Side-chain replacements in a minibinder against a bacterial thiamine phosphate synthase/TenI domain protein

The starting design is a helical minibinder of 69 residues that sits against a mostly helical face of its target, a bacterial thiamine phosphate synthase/TenI domain-containing protein. All structures and binding outcomes described here are computational estimates, and none has been measured.

The target sequence is: MKSYLITDPDYYGCDPELFASYLRGIFENHSVDFASFRDKSGNPPEIFAPLFLQICRQFGSERTLLSGDYILAKELGFWGVHLRSDQFDLITKAKKEPLFTIVSTHTLEEAKRAQELGADAVTFSPVFASPGKGKPRGIQRLGEVCKALSIPCFALGGILETEQIRACEAAGAYGFASIRYFAKRSR

The starting binder sequence is: QRESLEEFQREYSERLLLRILIAYARSKLGPDPSEEEIREQAVRFLKLLFPDASDEEYERVVRFFRSRR

The two are predicted to dock like this:
């Protein structure tokens, strides 16, 4: 089952030095198949995105994504972009760069539409309870989405433990995405 | 595959790399850092990206941008 690390300034910080140290510490203890730089705090992506990208490459993580900004993703040399559910109109543009295009979805209808528009993969969230999120969709709904799609689907939302990862795999998910699962690090 | 500082420098245009380095300096020092302050912060940023590179390698990158002004 594929792993997908997603950053969050609540854990990685708002200082480039702390961000770099934190991310390197994670990669010393984890290997991931996909990694995206995501930051809603207003940290400048011109600093943090290249820092994230270079550190990922140094640890052999080649499937790197930038959240939202497909133009900057292409300019900086990211492998892909992770578009939000309010950015479906950008799918075709991101694919033309080209960028591997992952799209956030929250319903079966959104997931089918993202696939129809040419997304390379989707996330489906929230599968489990997540602070500040609405009602969790659950494993049964995740299974329905995965069966309806011909493209990869990542389970996302509230994934903290190996048992949850196994449940998502049994439901048919291609992989799992998480902030907090990776934010733990071994000493 | 790990990348060297030389490969990083060649991956980006001079304009893009300078934009990144100036943005870093401004994030540390405010809107109007001097050329010397930009140089010092550029070395710090390069050390974040390539902590195992030599001081001579960092200085080559910084000297390159000085010669372009």
């Amino acid at each position: 089952m594929k792993s997908y690390l997603i950053t969050d300034p609540d854990y990685y910080g708002c200082d480039p030095e702390l961000f770099a140290s934190y991310l390197r510490g994670i990669f010393e203890n984890h290997s991931v198949d996909f990694a995206s730089f995501r930051d809603k705090s207003g940290n400048p992506p011109e600093i943090f995105a290249p820092l994230f990208l270079q550190i990922c490459r140094q640890f052999g993580s080649e499937r790197t994504l930038l959240s939202g900004d497909y133009i900057l993703a292409k300019e900086l040399g990211f492998w892909g972009v992770h578009l939000r559910s309010d950015q479906f109109d950008l799918i075709t543009k991101a694919k033309k760069e080209p960028l591997f295009t992952i799209v956030s979805t929250h319903t079966l209808e959104e997931a089918k539409r993202a696939q129809e528009l040419g997304a390379d993969a989707v996330t489906f969230s929230p599968v489990f309870a997540s602070p500040g999120k609405g009602k969790p969709r659950g494993i049964q709904r995740l299974g329905e989405v995965c069966k309806a799609l011909s493209i990869p689907c990542f389970a996302l939302g509230g994934i903290l433990e190996t048992e949850q990862i196994r449940a998502c795999e049994a439901a048919g998910a291609y992989g799992f995405a998480s902030i907090r699962y990776f934010a733990k690090r071994s000493r | 595959q790990r990348e060297s500082l030389e490969e990083f420098q060649r991956e980006y245009s001079e304009r893009l790399l300078l934009r990144i380095l100036i943005a870093y300096a401004r994030s540390k020092l405010g809107p109007d850092p001097s050329e010397e302050e930009i140089r010092e912060q550029a070395v710090r940023f390069l050390k974040l990206l390539f902590p195992d590179a030599s001081d001579e390698e960092y200085e080559r990158v910084v000297r390159f941008f000085r010669s372009r002004r």

The binder's second and third helices cover a nonpolar patch formed by the target's Pro16, Ile47, Pro50 and Leu51, while salt bridges reach the target's Asp15, Glu17, Arg57 and Glu75. Each mutant is made from, and compared with, the best design so far, called the baseline. Replacements are always in the binder.

The first mutant changes glutamine 1 to serine, at a terminal position that only grazes the target's Arg57 and Glu62. It comes out level in the prediction and is not kept. Ser1 has no lasting contact, which suggests that the glutamine's glancing ones contribute little.

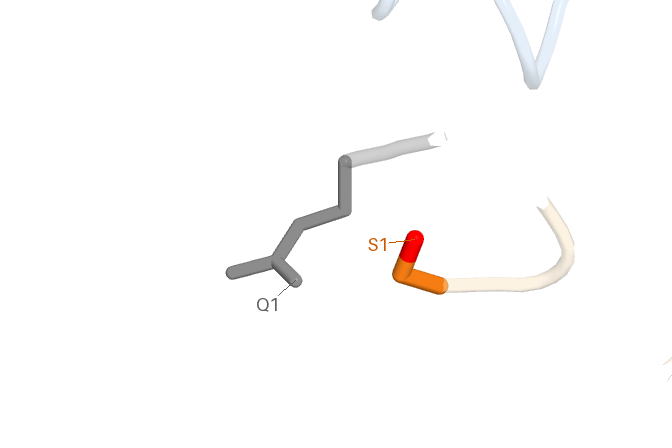
Glutamine 1 to serine, with the old binder overlaid on the new pose, the old side chain gray and the new one orange; target residues, blue in close-ups, are too distant to appear. Dashes in these pictures mark polar contacts in a single prediction; some don't hold up in repeat predictions, and the text doesn't count them.

The next mutant combines arginine 2 to glutamine, glutamate 11 to aspartate, leucine 16 to valine and arginine 19 to histidine. On the target, the original residues respectively touch Gln58, pair with Arg57, lie against Glu75 and Leu76, and pair with Glu75. The combination comes out far behind in the prediction. Gln2 loses contact, Asp11 scarcely reaches target Arg57, Val16 retains only target Glu75, and His19 rests on target Glu46. Shorter side chains and lost salt bridges are a plausible cause, though no single replacement can be blamed.

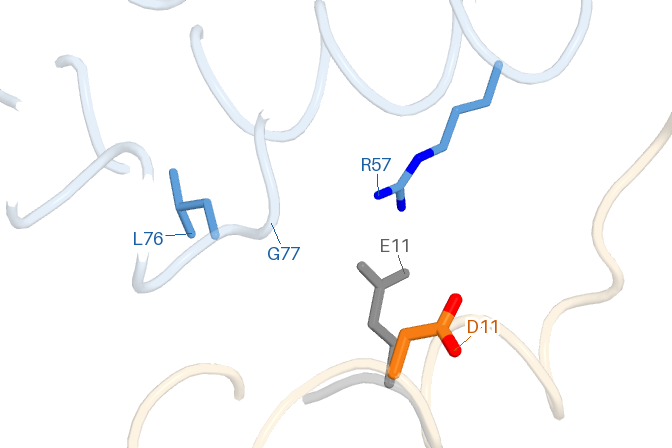
Glutamate 11 to aspartate, with target Arg57, Leu76 and Gly77.

Arginine 2 to lysine keeps the positive charge on the loop residue that touches target Gln58. The prediction puts this mutant level with the baseline, which stands. Lys2 makes no stable contact, so that interaction appears dispensable.

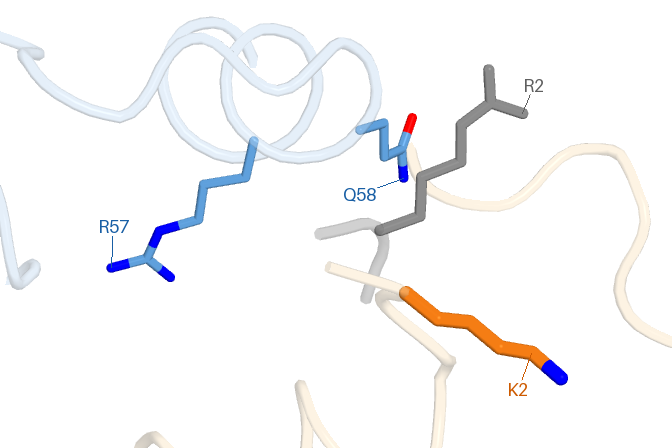
Arginine 2 to lysine, near target Arg57 and Gln58.

Glutamate 3 to aspartate shortens a loop residue that forms a salt bridge with target Arg57. The predicted result is a tie, and the baseline is unchanged. Asp3 lies against target Gln58 instead, suggesting that this bridge matters little.

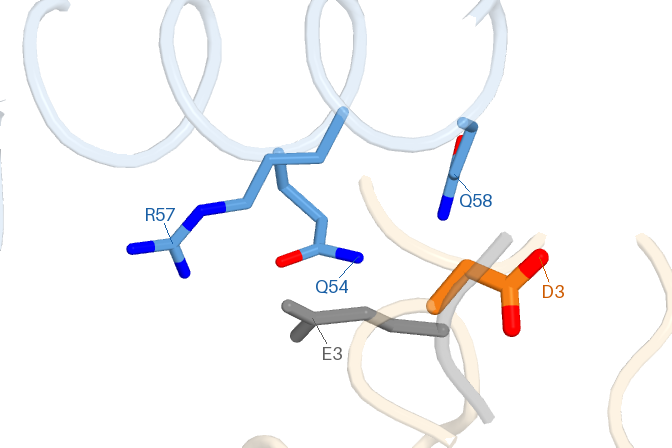
Glutamate 3 to aspartate, beside target Gln54, Arg57 and Gln58.

In the third helix, leucine 49 to histidine alters a residue whose side chain meets target Leu51 and Gln54 and whose backbone hydrogen-bonds to target Arg24 and Gln58. This mutant comes out far behind, with no reliable bound arrangement predicted. A polar ring is probably costly to bury beside the target's leucine.

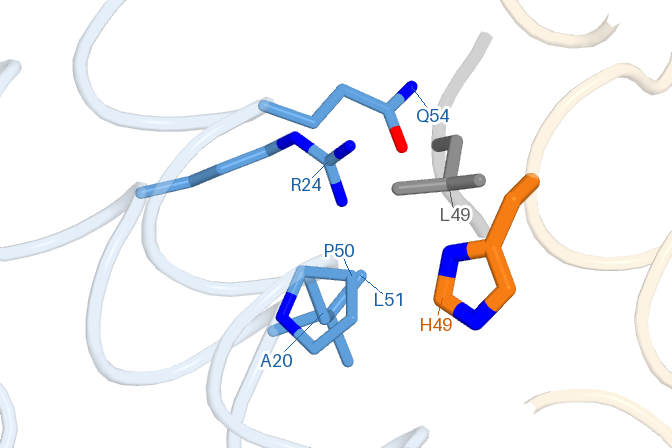
Leucine 49 to histidine, among target Ala20, Arg24, Pro50, Leu51 and Gln54.

Another mutant joins glutamate 11 to aspartate, leucine 16 to isoleucine, leucine 49 to phenylalanine and phenylalanine 50 to tyrosine. Their original target partners include Arg57 for Glu11, Glu75 and Leu76 for Leu16, Leu51 for Leu49, and Gln54 for Phe50. In the prediction it falls far behind. The binder cannot be placed with confidence, so the contacts do not reveal which replacement is responsible.

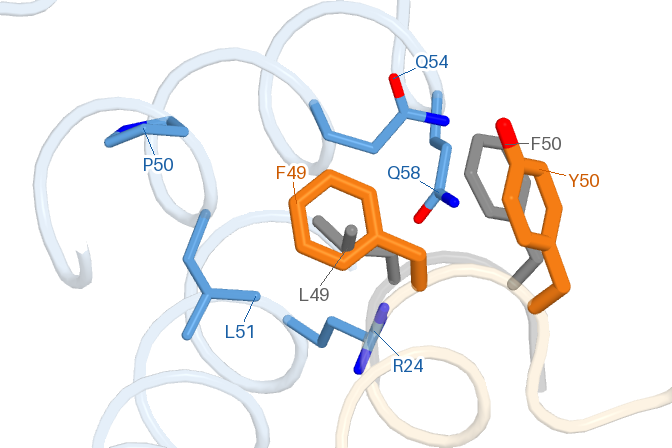
Leucine 49 to phenylalanine and phenylalanine 50 to tyrosine, with target Arg24, Pro50, Leu51, Gln54 and Gln58.

Leucine 49 to phenylalanine is next combined with glutamine 1 to serine, glutamate 3 to serine and glutamine 9 to methionine. Beforehand, Leu49 meets target Leu51 and Gln54, Gln1 brushes the target, Glu3 pairs with target Arg57, and Gln9 in the first helix has no steady partner. The mutant comes out ahead in the prediction, and all four replacements enter the baseline. Phe49 keeps the leucine's contacts and adds target Pro50, while binder Leu48 gains target Leu51. Ser1, Ser3 and Met9 make no lasting contact, and binder Arg2 leaves target Gln58. The larger nonpolar ring may fill the patch more fully, but its effect is not isolated, and the preceding mutant shows that it does not guarantee a gain.

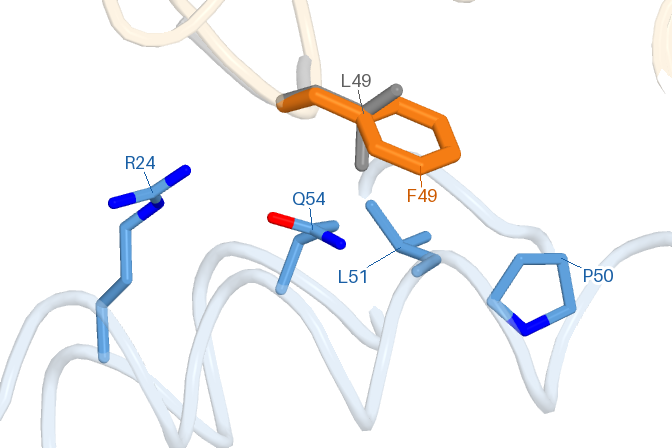
Leucine 49 to phenylalanine, with target Arg24, Pro50, Leu51 and Gln54.

Arginine 2 to lysine is tried on this new baseline, where the arginine has no regular target partner. It again comes out level in the prediction and is set aside. The lysine is equally unengaged, as expected for a position outside the interface.

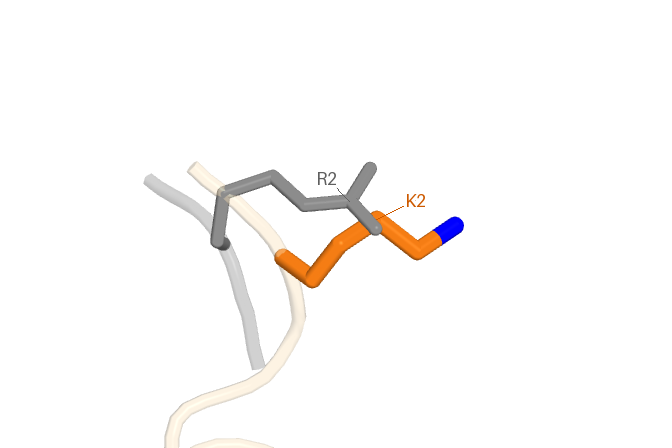
Arginine 2 to lysine, with no target residue near enough to draw.

The following mutant carries phenylalanine 8 to leucine, glutamate 11 to arginine, arginine 19 to tyrosine and tyrosine 24 to phenylalanine. In the baseline, Phe8 grazes target Gln54, Glu11 and Arg19 pair with target Arg57 and Glu75 respectively, and Tyr24 covers target Pro16 and Ile47. The prediction leaves it far behind and yields no dependable pose. Removing both charge pairs and placing an arginine near target Arg57 could explain this, although the replacements cannot be separated.

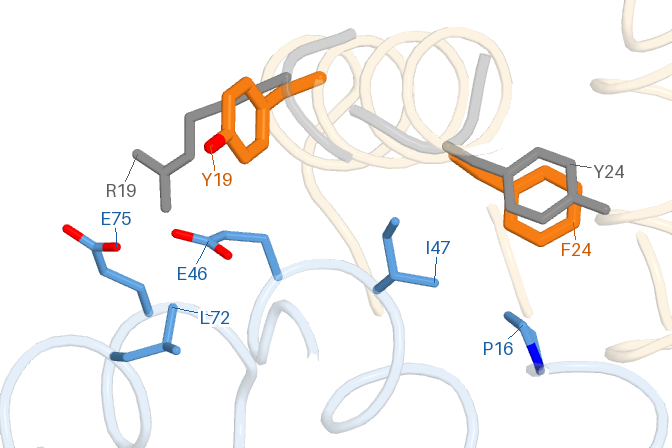
Tyrosine 24 to phenylalanine and arginine 19 to tyrosine, with target Pro16, Glu46, Ile47, Leu72 and Glu75.

Leucine 16 to methionine, alanine 23 to serine, isoleucine 38 to leucine and arginine 63 to lysine are then made together. Leu16 touches target Glu75 and Ala23 touches target Glu46 and Ile47, while the other two lack stable target contacts. This set comes out far behind in the prediction, without a credible bound pose. Each change is chemically mild, and the contacts offer no clear explanation.

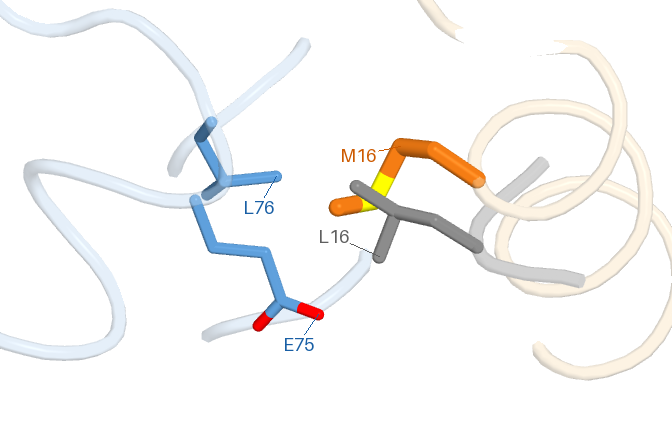
Leucine 16 to methionine, beside target Glu75 and Leu76.

Made alone, alanine 23 to serine adds a hydroxyl where the second helix meets target Glu46 and Ile47. It draws level in the prediction, and alanine stays. Ser23 keeps both partners, so either small residue seems to fit, and serine by itself does not account for the previous loss.

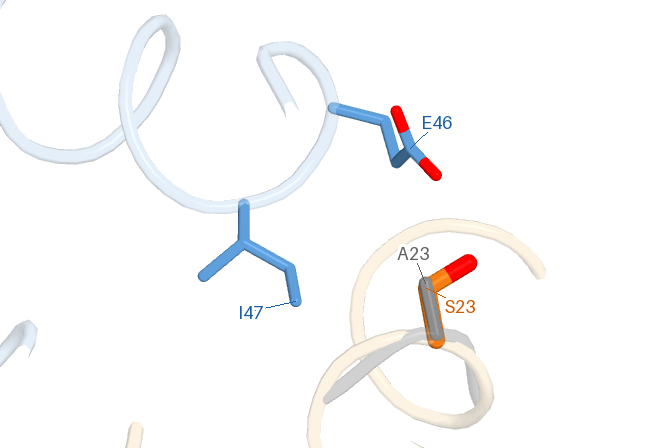
Alanine 23 to serine, against target Glu46 and Ile47.

Isoleucine 20 to leucine moves the branch point of a second-helix side chain resting on target Pro50. The mutant comes out behind in the prediction. Leu20 still meets the proline, but binder Tyr12, Leu16 and Phe45 lose their packing against target Leu76, Glu75 and Ile47 respectively. Binder Ser4 and Tyr24 gain contact with target Gln58 and Glu17, and Tyr12 hydrogen-bonds to target Arg57. The altered shape seems to shift the binder into a less favorable seating.

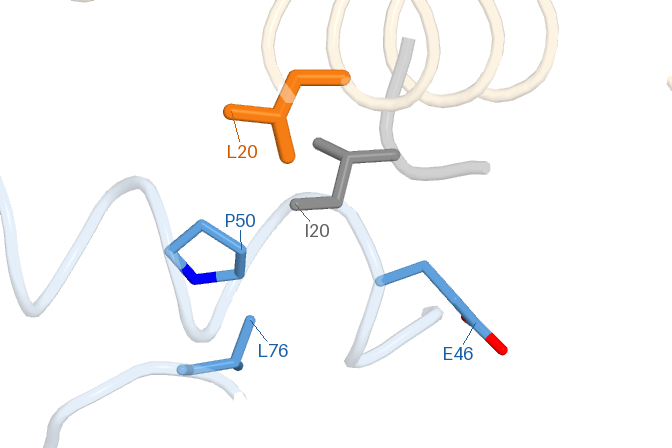
Isoleucine 20 to leucine, with target Glu46, Pro50 and Leu76.

Leucine 48 to glutamine changes a third-helix residue that lies against target Pro16, Glu17 and Leu51 and forms a backbone hydrogen bond with target Arg24. The prediction places it far behind, and no trustworthy complex emerges. The amide would probably give up hydrogen bonds to water without finding enough new ones in this largely nonpolar site.

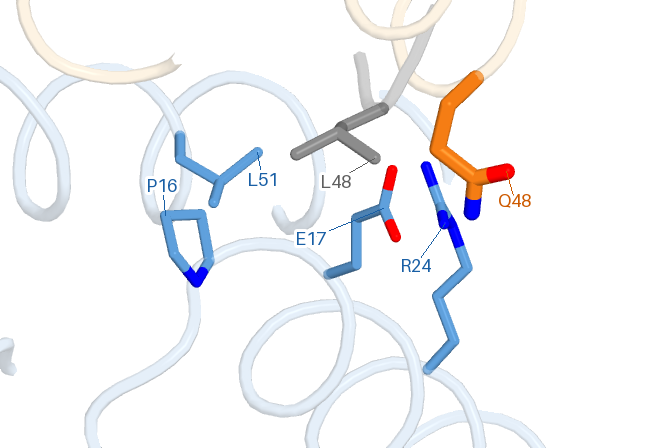
Leucine 48 to glutamine, among target Pro16, Glu17, Arg24 and Leu51.

Valine 61 to glycine removes a fourth-helix side chain that has no persistent contact with the target. This mutant comes out ahead in the prediction and becomes the baseline. Gly61 is no more engaged, but binder Tyr24 now packs against target Glu17, binder Ser27 against target Pro16, and binder Phe49 against target Ile47. The effect appears indirect, perhaps a small resettling of the binder's helices, since local contacts do not explain it.

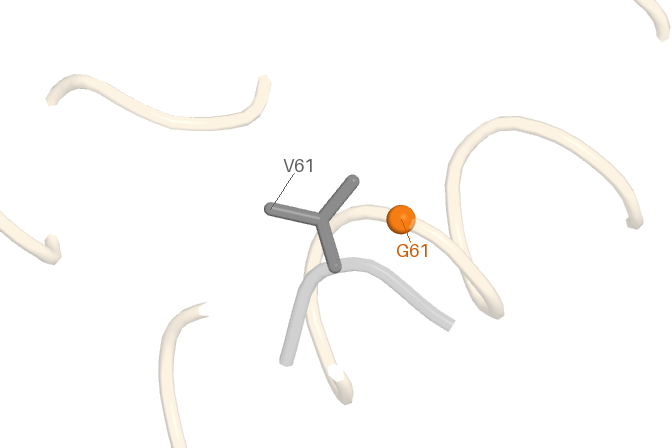
Valine 61 to glycine, with no target residue within drawing range.

A further mutant combines arginine 19 to tyrosine, tyrosine 24 to lysine, serine 27 to isoleucine and proline 51 to glutamate. Arg19 pairs with target Glu75, and Tyr24 covers target Pro16, Glu17 and Ile47 while hydrogen-bonding to that glutamate. Ser27 touches target Pro16, and Pro51 touches target Arg24. The result is far behind in the prediction, with the binder's placement uncertain. Losing both a salt bridge and an aromatic cover is a likely reason, but individual contributions are unknown.

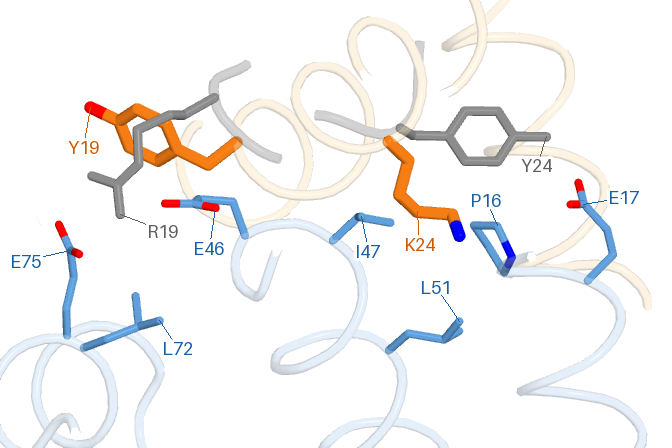
Tyrosine 24 to lysine and arginine 19 to tyrosine, overlaid on the earlier design's pose, with target Pro16, Glu17, Glu46, Ile47, Leu51, Leu72 and Glu75.

Tyrosine 12 to aspartate is accompanied by isoleucine 20 to leucine, tyrosine 24 to phenylalanine and phenylalanine 50 to leucine. The loop residue Tyr12 lies on target Leu76 and hydrogen-bonds to its backbone. On the target, the others respectively meet Pro50, the group of Pro16, Glu17 and Ile47, and Gln54. This mutant also comes out far behind, lacking a convincing predicted pose. Leu20 is unfavorable alone on an earlier baseline, and removing aromatic rings and tyrosine hydroxyls may add to the cost.

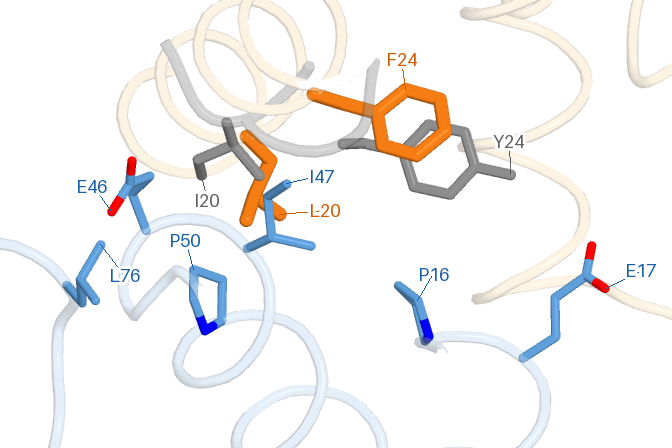
Tyrosine 24 to phenylalanine and isoleucine 20 to leucine, with target Pro16, Glu17, Glu46, Ile47, Pro50 and Leu76.

Valine 62 to alanine trims another fourth-helix residue without a steady target partner. Mutant and baseline come out even in the prediction, so valine remains. Ala62 also stays out of the interface, and trimming this helix evidently brings no general benefit.

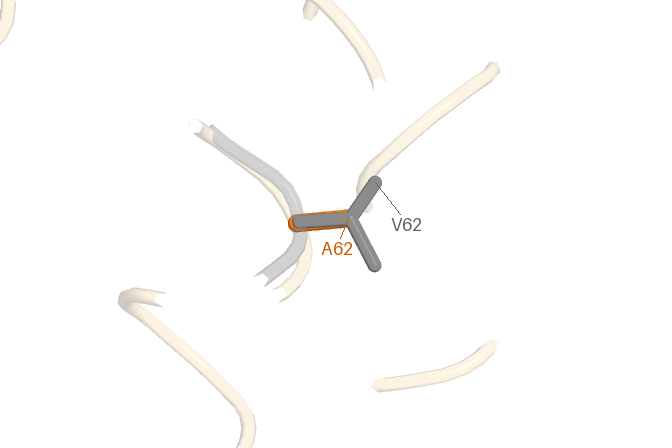
Valine 62 to alanine, with no target residue close enough to show.

Tyrosine 24 to tryptophan enlarges the ring that covers target Pro16 and Ile47 and both touches and hydrogen-bonds to target Glu17. It comes out behind in the prediction. Trp24 retains the proline and isoleucine but loses the glutamate, and binder Ala23, Ser27 and Phe45 lose target Glu46, Pro16 and Ile47 respectively. The bulkier ring lacks the hydroxyl and probably holds its neighbors away from the surface.

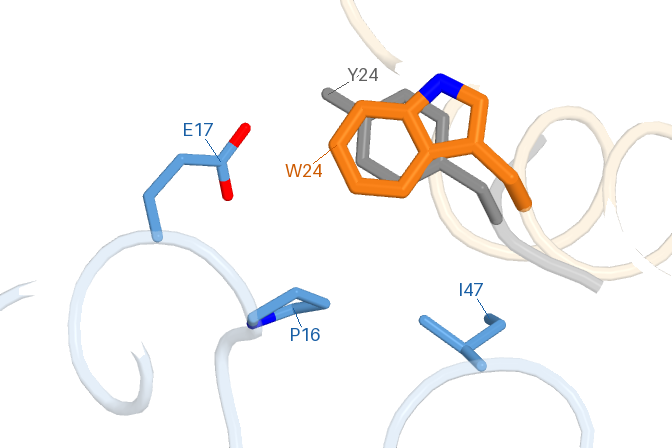
Tyrosine 24 to tryptophan, against target Pro16, Glu17 and Ile47.

The best design overall carries glutamine 1 to serine, glutamate 3 to serine, glutamine 9 to methionine, leucine 49 to phenylalanine and valine 61 to glycine. It comes out far ahead of the start in the prediction, with a confidently modelled interface.

Its sequence is: SRSSLEEFMREYSERLLLRILIAYARSKLGPDPSEEEIREQAVRFLKLFFPDASDEEYERGVRFFRSRR

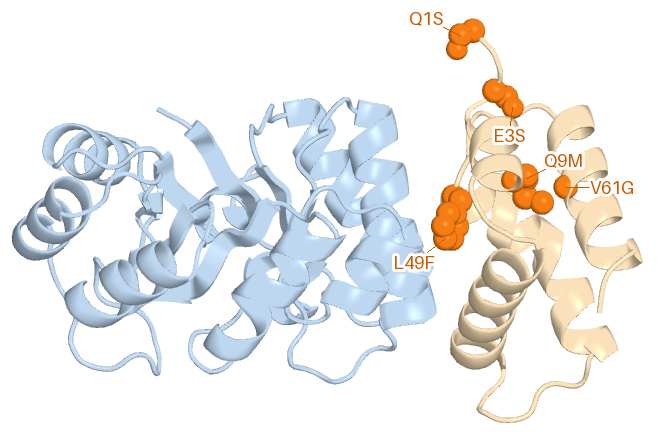
The whole final complex, with the target pale blue, the binder pale orange and the side chains that differ from the start as orange spheres.

Against this target, the predictions favor a closely fitted nonpolar center. In the binder this means isoleucine at 20, leucine at 48 and a large hydrophobic residue at 49, phenylalanine in the best design, which together with Phe45 cover the target's Pro16, Ile47, Pro50 and Leu51. Position 23 accepts alanine or serine, and position 24 favors tyrosine, which can both cover the patch and hydrogen-bond to target Glu17.

At the rim, the favored designs keep binder Glu11 opposite target Arg57, binder Arg19 opposite target Glu75, and binder Tyr12 and Leu16 by target Leu76, although the evidence comes only from combined replacements. Binder Lys28 pairs with target Asp15 and Glu17 but is untested. The binder's first three positions tolerate the single changes tried, and glycine at 61 appears to help indirectly. The predictions disfavor polar side chains at 48 or 49, leucine at 20, tryptophan at 24, and combinations that strip away the salt bridges at 11 and 19.